Researcher: The target is protein adenylyltransferase: MTTPHINIPRETIAEFCIKWKIREFAFFGSVLRDDFRPDSDIDVLVTFSEDAKHTLFDLIHMENELKEIFGREVDIVSRRGIESSRNYIRKNAILSSAEAVYAA

The starting antibody Fv, numbered sequentially along each chain, is: VH: QVQLVESGGGVVRPGRSLRLSCAASGFTLGDKDMNWVRQAPGKGLEWVAYIDSDSGRKYYRDSVKGRFTISRDDSKNTLYLQMNSLRTEDTAVYYCARAKSFYYFEPILSSALRVWGLGTTVTVSS VL: DIVMTQSPLSLSVTPGEPASISCRSSQSLILDEEISALDWYLQKPGHSPQLLIYLALFQASGVPDRFSGSGSGTEYTLKISRVEAEDVGVYYCMQSRQRLHTFGQGTKLEIK

Modeller: Every structure and binding outcome here comes from prediction, not measurement.

Researcher: Heavy-chain Lys32 forms salt bridges with target Asp43 and Asp75, while Ser53 and Asp54 hydrogen-bond to target Asn87 and Ser85. Do Lys32Tyr, Ser53His and Asp54Thr make a better or worse binder?

Modeller: A far worse one, by prediction. No reliable pose emerges, so the cause is unclear.

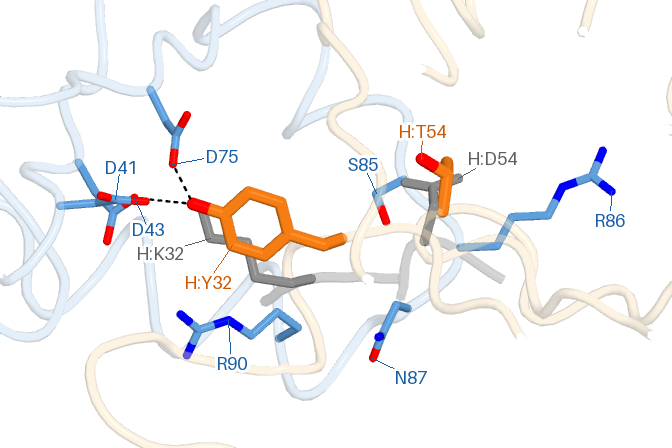
Heavy-chain Asp54Thr and Lys32Tyr near target Asp43, Asp75 and Ser85, with old side chains gray, new ones orange and target residues blue. Throughout, dashed lines are the polar contacts of just the one model drawn; a bond that most other predictions lack is treated as absent in the text.

Researcher: Rate heavy-chain Tyr104Arg, Pro107Asn and Arg114Asn. The tyrosine contacts target Phe48, His54, Ser78 and Gly81, the proline nothing steadily, and the arginine target Asp41 and Glu73.

Modeller: Neutral, the predictions suggest. Arg104 rests against target Leu59 and neither asparagine holds a contact, so the old interactions seem dispensable.

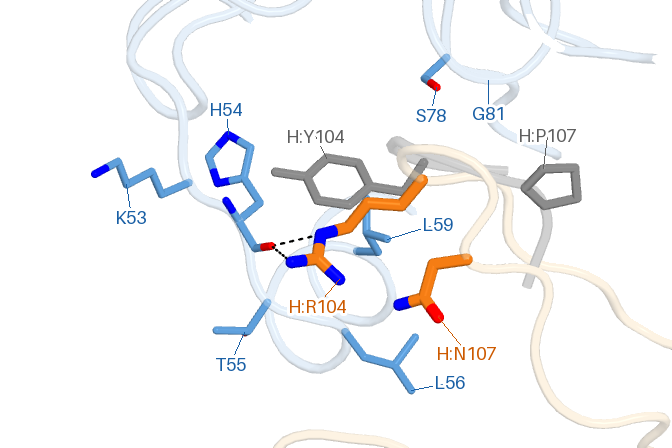
Heavy-chain Tyr104Arg and Pro107Asn near target His54 and Leu59.

Researcher: Do heavy-chain Gly26Leu and light-chain Asp32Ile and Leu57His gain or lose affinity? The glycine and aspartate only graze the target; the leucine meets target Phe57.

Modeller: Neither, as modelled. Heavy-chain Leu26 reaches target Arg37 while both light-chain positions disengage, possibly an even trade.

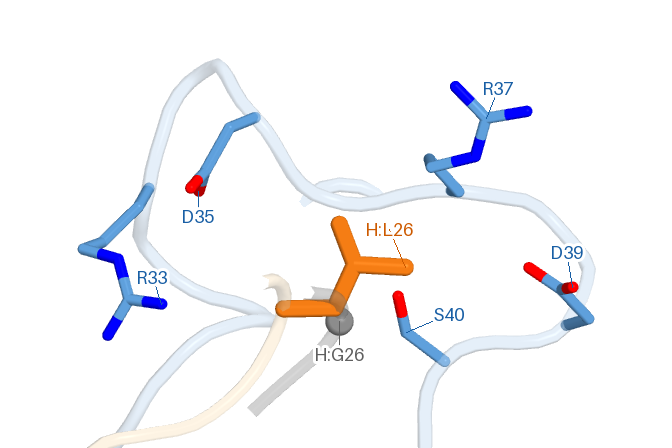
Heavy-chain Gly26Leu near target Arg37 and Asp39.

Researcher: Heavy-chain Phe102 lies against target Leu56 and Ile60, and Phe105 against target Arg80. Would Phe102Leu with Phe105Tyr leave binding unaffected?

Modeller: Yes, predicted binding is essentially unaffected. Both keep their partners, with leucine adding target Leu59 and tyrosine bonding to target Ala52's backbone. Position 102 apparently manages without a ring.

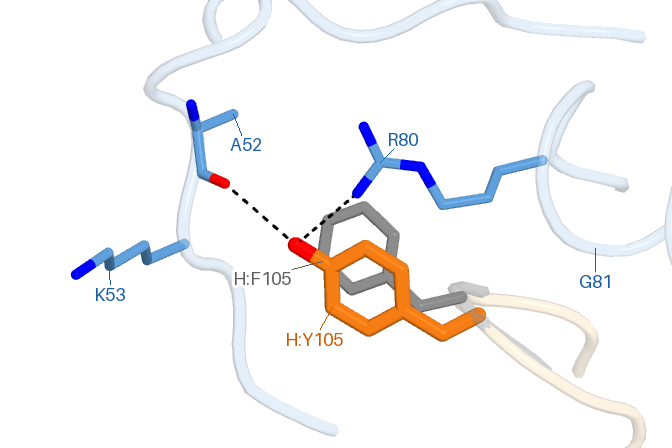
Heavy-chain Phe105Tyr near target Ala52 and Arg80.

Researcher: Do heavy-chain Asp54Thr and Arg114Leu hurt? They replace the partners of target Ser85, Asp41 and Glu73.

Modeller: Yes, they hurt predicted binding, leaving no dependable pose. Since Arg114 was replaced earlier without net cost, suspicion falls on Thr54, though neither mutation is isolated.

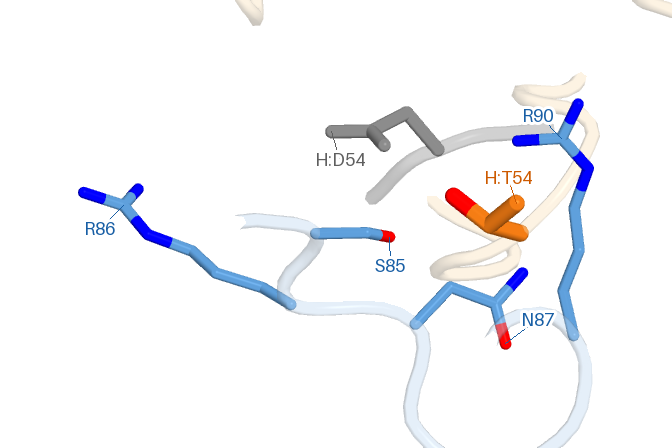
Heavy-chain Asp54Thr, laid onto the earlier pose, near target Ser85 and Arg86.

Researcher: Is the binder better or worse with heavy-chain Tyr104Gly and light-chain Ser61Gln? The tyrosine ring meets target Phe48 and His54; the serine hydrogen-bonds to target Lys67 and Glu73.

Modeller: Neither; it is predicted to stay comparable. Gly104 keeps a backbone bond to target Ser78, and Gln61 leans on target Glu73. Heavy-chain Phe105 moves from target Arg80 to Leu59, perhaps covering for the missing ring.

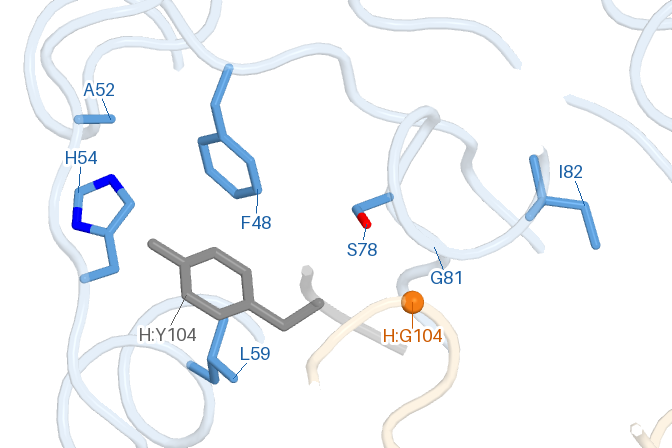
Heavy-chain Tyr104Gly near target Phe48, His54 and Ser78.

Researcher: Rate heavy-chain Tyr104Thr, Phe105Asp and Arg114Tyr, at positions touching target His54, Arg80 and Asp41 respectively.

Modeller: Most likely neutral, as computed. Thr104 meets target Leu59, while Asp105 pairs with target Arg80 and hydrogen-bonds to target Ser78 and Gly81. Losing the salt bridge at 114 may offset those additions.

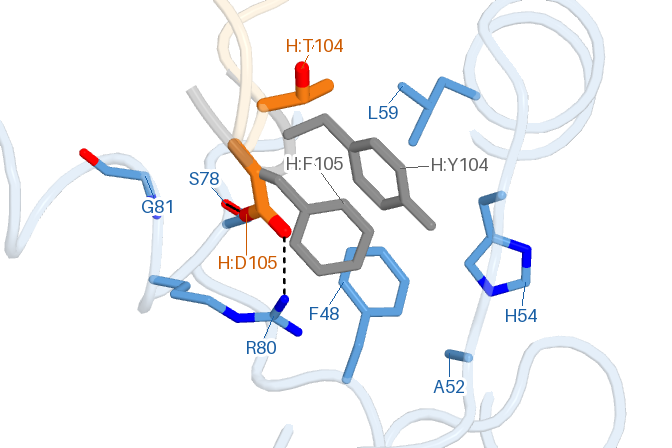
Heavy-chain Tyr104Thr and Phe105Asp near target Leu59, Ser78 and Arg80.

Researcher: Do heavy-chain Asp54Glu and Ser101Gln with light-chain Ile35Val gain or lose affinity? The aspartate bonds to target Ser85, the serine has no steady partner, and the isoleucine touches target Leu56 and Phe57.

Modeller: They gain predicted affinity, and this mutant becomes the running best. Glu54 keeps its bond and adds one to target Arg86's backbone; Gln101 stays free and Val35 retains both partners. Glutamate's extra reach may help, but the credit belongs to the set.

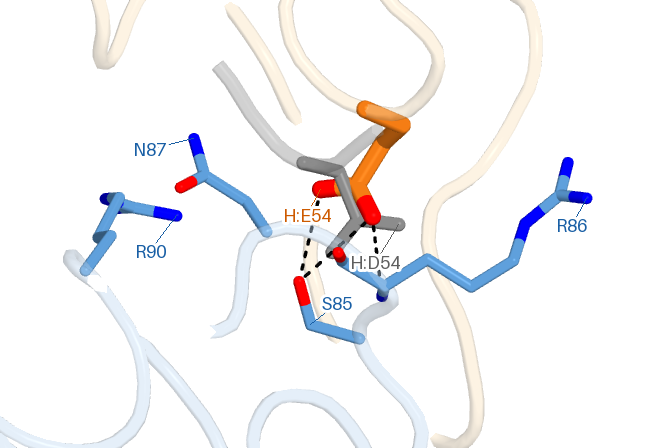
Heavy-chain Asp54Glu near target Ser85 and Arg86.

Researcher: Would heavy-chain Ser53Asp and Tyr103Thr with light-chain Val35Trp leave binding unaffected? The serine contacts target Asn87, the tyrosine target Val77 and Arg90, and the valine target Leu56 and Phe57.

Modeller: No, predicted binding drops sharply, with no trustworthy pose. Lost aromatic packing or crowding by tryptophan could be responsible, but that is conjecture.

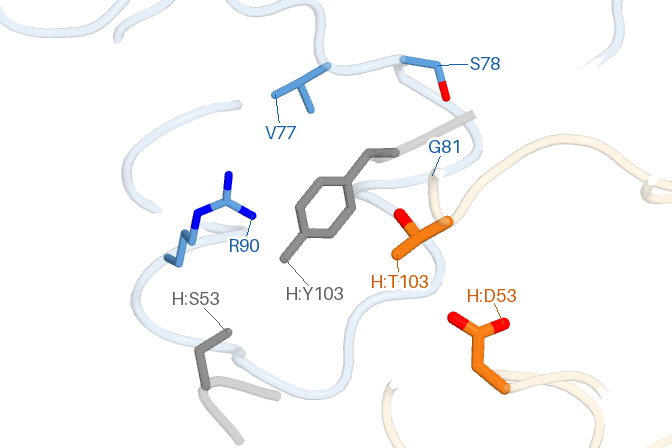
Heavy-chain Tyr103Thr and Ser53Asp near target Val77 and Arg90.

Researcher: Do heavy-chain Tyr104Thr and Pro107Gly with light-chain Glu34Gly hurt? The tyrosine has its original contacts, the proline brushes target Ser84, and the glutamate rests on target Phe57.

Modeller: No, modelled binding is essentially unchanged. Thr104 meets target Leu59 and the glycines make little contact. Heavy-chain Phe105 spreads onto target Phe48, Ala52 and Lys53, possibly compensating.

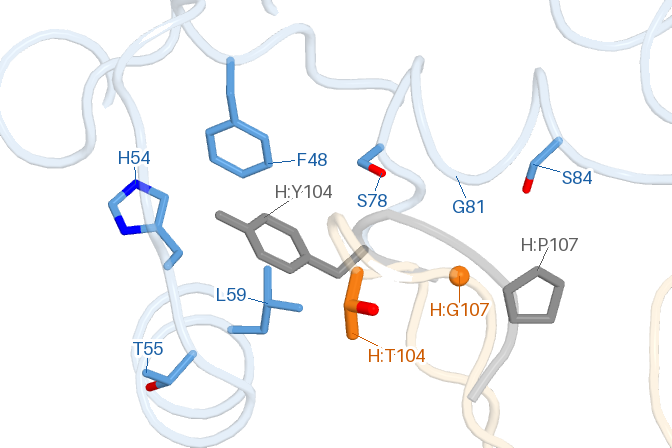
Heavy-chain Tyr104Thr and Pro107Gly near target Phe48, Leu59 and Ser84.

Researcher: Does heavy-chain Tyr104Leu alone, replacing the ring against target Phe48 and His54, make a better or worse binder?

Modeller: A better one, by prediction, and the new running best. Leucine nestles against target His54, Thr55 and Leu59, keeping the backbone bonds to target Ser78 and Gly81. It seems to fit this partly hydrophobic patch without disturbing the loop's hold.

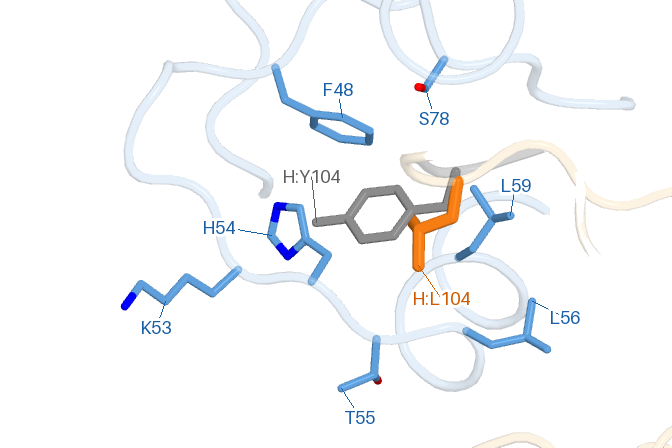
Heavy-chain Tyr104Leu near target His54, Thr55 and Leu59.

Researcher: Rate heavy-chain Ser53Thr and Phe105Trp. The serine's backbone bonds to target Asn87, and the phenylalanine lies on target Arg80.

Modeller: Neutral is the prediction. Both contacts survive, and tryptophan adds target Phe48, Ala52, Lys53 and His54. The contacts don't explain why that brings no gain.

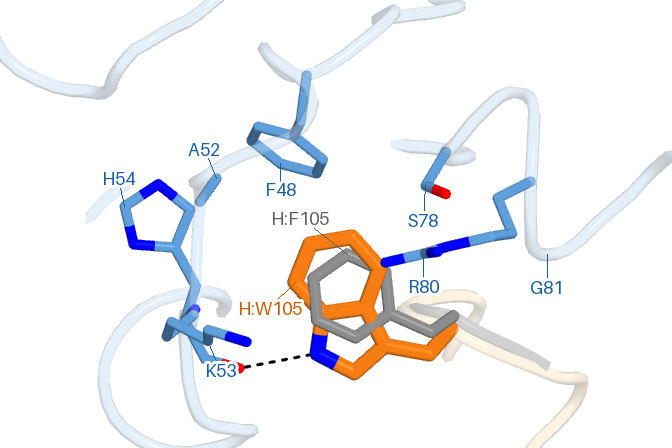
Heavy-chain Phe105Trp near target Phe48, His54 and Arg80.

Researcher: Light-chain Asp32 hydrogen-bonds to target Leu56's backbone, and Phe58 covers target Phe57 and Ile60. Do Asp32Met and Phe58Tyr gain or lose affinity against the running best?

Modeller: They lose predicted affinity. Met32 touches target Leu56 without the bond, Tyr58 keeps its partners, and light-chain Ser61 releases target Lys67. Lost hydrogen bonds, or a hydroxyl beside a greasy surface, may account for it.

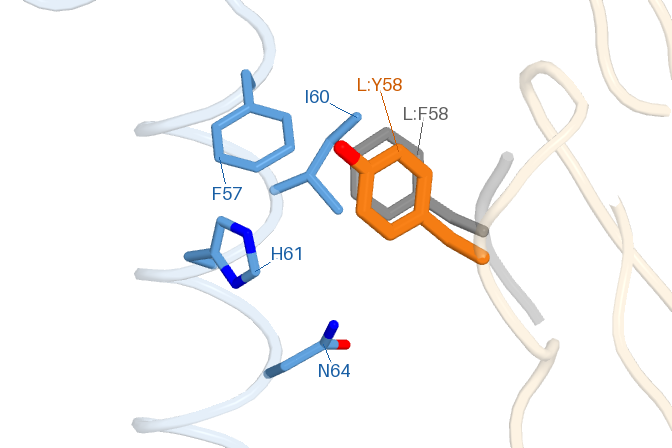
Light-chain Phe58Tyr near target Phe57 and Ile60.

Researcher: Would heavy-chain Gly30Pro, Tyr103Asn and Leu104Ile leave binding unaffected? On the target, the glycine grazes Asn87, the tyrosine holds Val77, Ser78, Ile82 and Arg90, and the leucine meets His54, Thr55 and Leu59.

Modeller: No, computed binding drops. Pro30 brushes target Arg90, and Ile104 still packs but loses its bond to target Gly81. Asn103 contacts only target Ser78 and Gly81, so losing the ring's packing is a plausible cause.

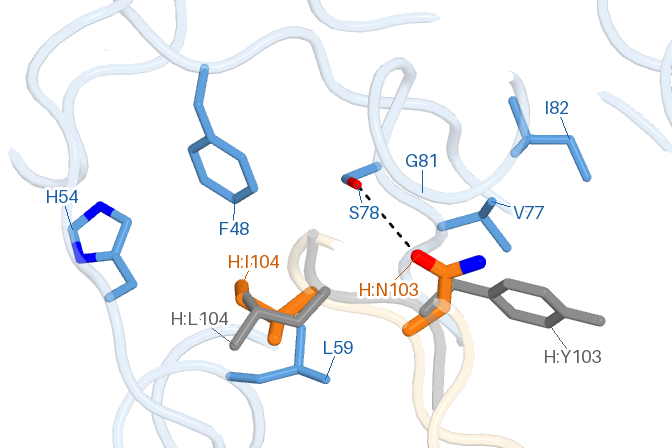
Heavy-chain Leu104Ile and Tyr103Asn near target His54, Val77 and Ile82.

Researcher: Do heavy-chain Lys32Tyr, Phe105Asp and Ile108Pro hurt? The lysine pairs with target Asp75 but sits near target Arg90; the others touch target Arg80 and Leu56 respectively.

Modeller: No, they help predicted binding, and all three enter the running best. Asp105 forms a salt bridge with target Arg80, Tyr32 skims target Arg90, and Pro108 has no steady partner. The new charge pair and relief of repulsion may outweigh the lost contacts. Tyr32 also featured in the first mutant, so its context seems to matter.

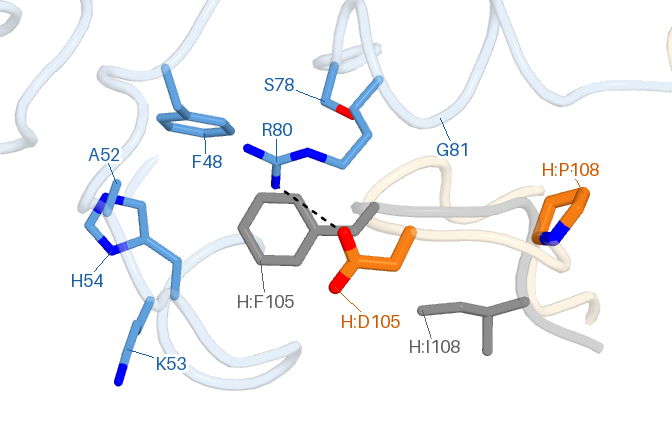
Heavy-chain Phe105Asp and Ile108Pro near target Ser78 and Arg80.

Researcher: Heavy-chain Leu104 now contacts target His54, Thr55 and Ser78, while Pro107 holds nothing steadily. Is the binder better or worse with Leu104Thr and Pro107Gly?

Modeller: Better, as modelled, and both carry forward. Thr104 meets target Leu56, Gly107 grazes target Gly81 and Ser84, and heavy-chain Asp105 gains a bond to target Ser78 and packing against target Arg80. Thr104 and Gly107 appeared in a neutral mutant with Phe105, so a slimmer, more flexible loop may particularly suit aspartate.

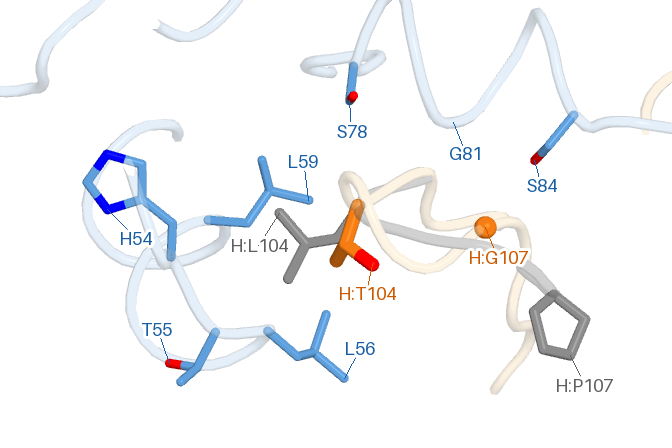
Heavy-chain Leu104Thr and Pro107Gly near target Leu56, Gly81 and Ser84.

Researcher: Rate heavy-chain Asp105Thr with light-chain Glu34Val and Leu55Thr. On the target, the aspartate holds Ser78 and Arg80, the glutamate contacts Thr55 and Phe57 near like-charged Asp58, and the leucine touches Leu56.

Modeller: Harmful, the predictions indicate. The new residues lie against target Phe48, Phe57 and Ile60 respectively. That packing probably cannot repay the lost salt bridge and hydrogen bonds.

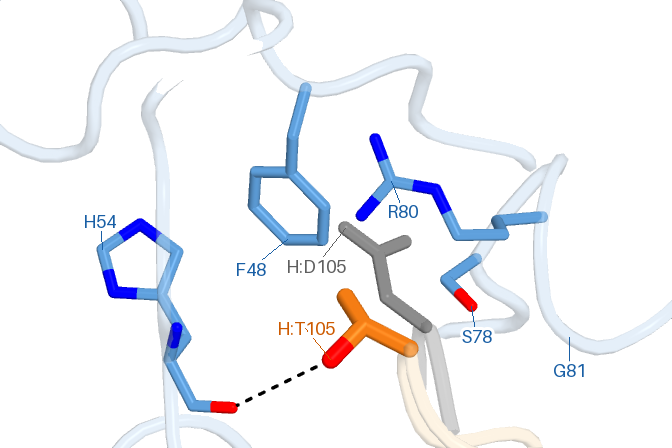
Heavy-chain Asp105Thr near target Phe48, Ser78 and Arg80.

Researcher: Which design is best overall?

Modeller: The one with heavy-chain Lys32Tyr, Asp54Glu, Ser101Gln, Tyr104Thr, Phe105Asp, Pro107Gly and Ile108Pro, plus light-chain Ile35Val. It is predicted to bind far better than the start, with a confidently modelled interface.

Its sequence is: VH: QVQLVESGGGVVRPGRSLRLSCAASGFTLGDYDMNWVRQAPGKGLEWVAYIDSESGRKYYRDSVKGRFTISRDDSKNTLYLQMNSLRTEDTAVYYCARAKQFYTDEGPLSSALRVWGLGTTVTVSS VL: DIVMTQSPLSLSVTPGEPASISCRSSQSLILDEEVSALDWYLQKPGHSPQLLIYLALFQASGVPDRFSGSGSGTEYTLKISRVEAEDVGVYYCMQSRQRLHTFGQGTKLEIK

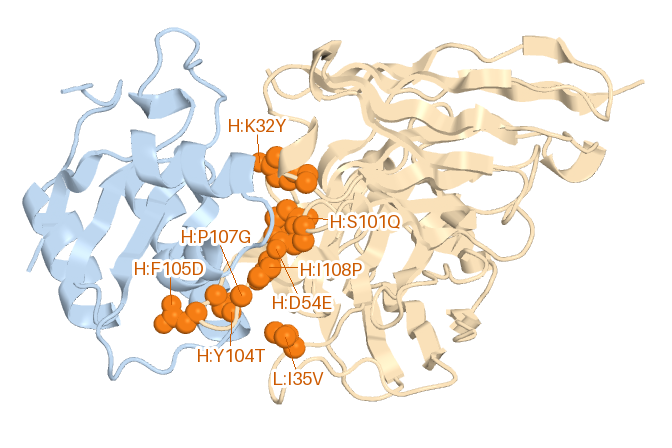
The whole final complex, with the target pale blue, the binder pale orange and side chains that differ from the start as orange spheres.

Researcher: What does this target want from a binder?

Modeller: The predictions favor hydrophobic cover for target Leu56, Phe57 and Ile60, supplied by heavy-chain Phe102 and light-chain Val35, Leu55 and Phe58. Elsewhere they favor complementary charges: heavy-chain Asp105 against target Arg80, Asp31 against target Arg90, and Lys100 against target Glu63 and Asp75, though the latter two binder residues are never varied.

In the heavy chain they also favor an aromatic Tyr103 against target Val77 and Ile82, and Glu54 reaching target Ser85 and Arg86. Position 104 is permissive, with leucine favored beside Phe105, and threonine alongside Asp105 and Gly107.

They disfavor mutants that shrink heavy-chain Tyr103, put threonine at heavy-chain 54 or 105, or place histidine or aspartate at heavy-chain 53. The same goes for light-chain Trp35, and light-chain Met32 with Tyr58. Each warning rests on combined mutations, so none singles out one residue.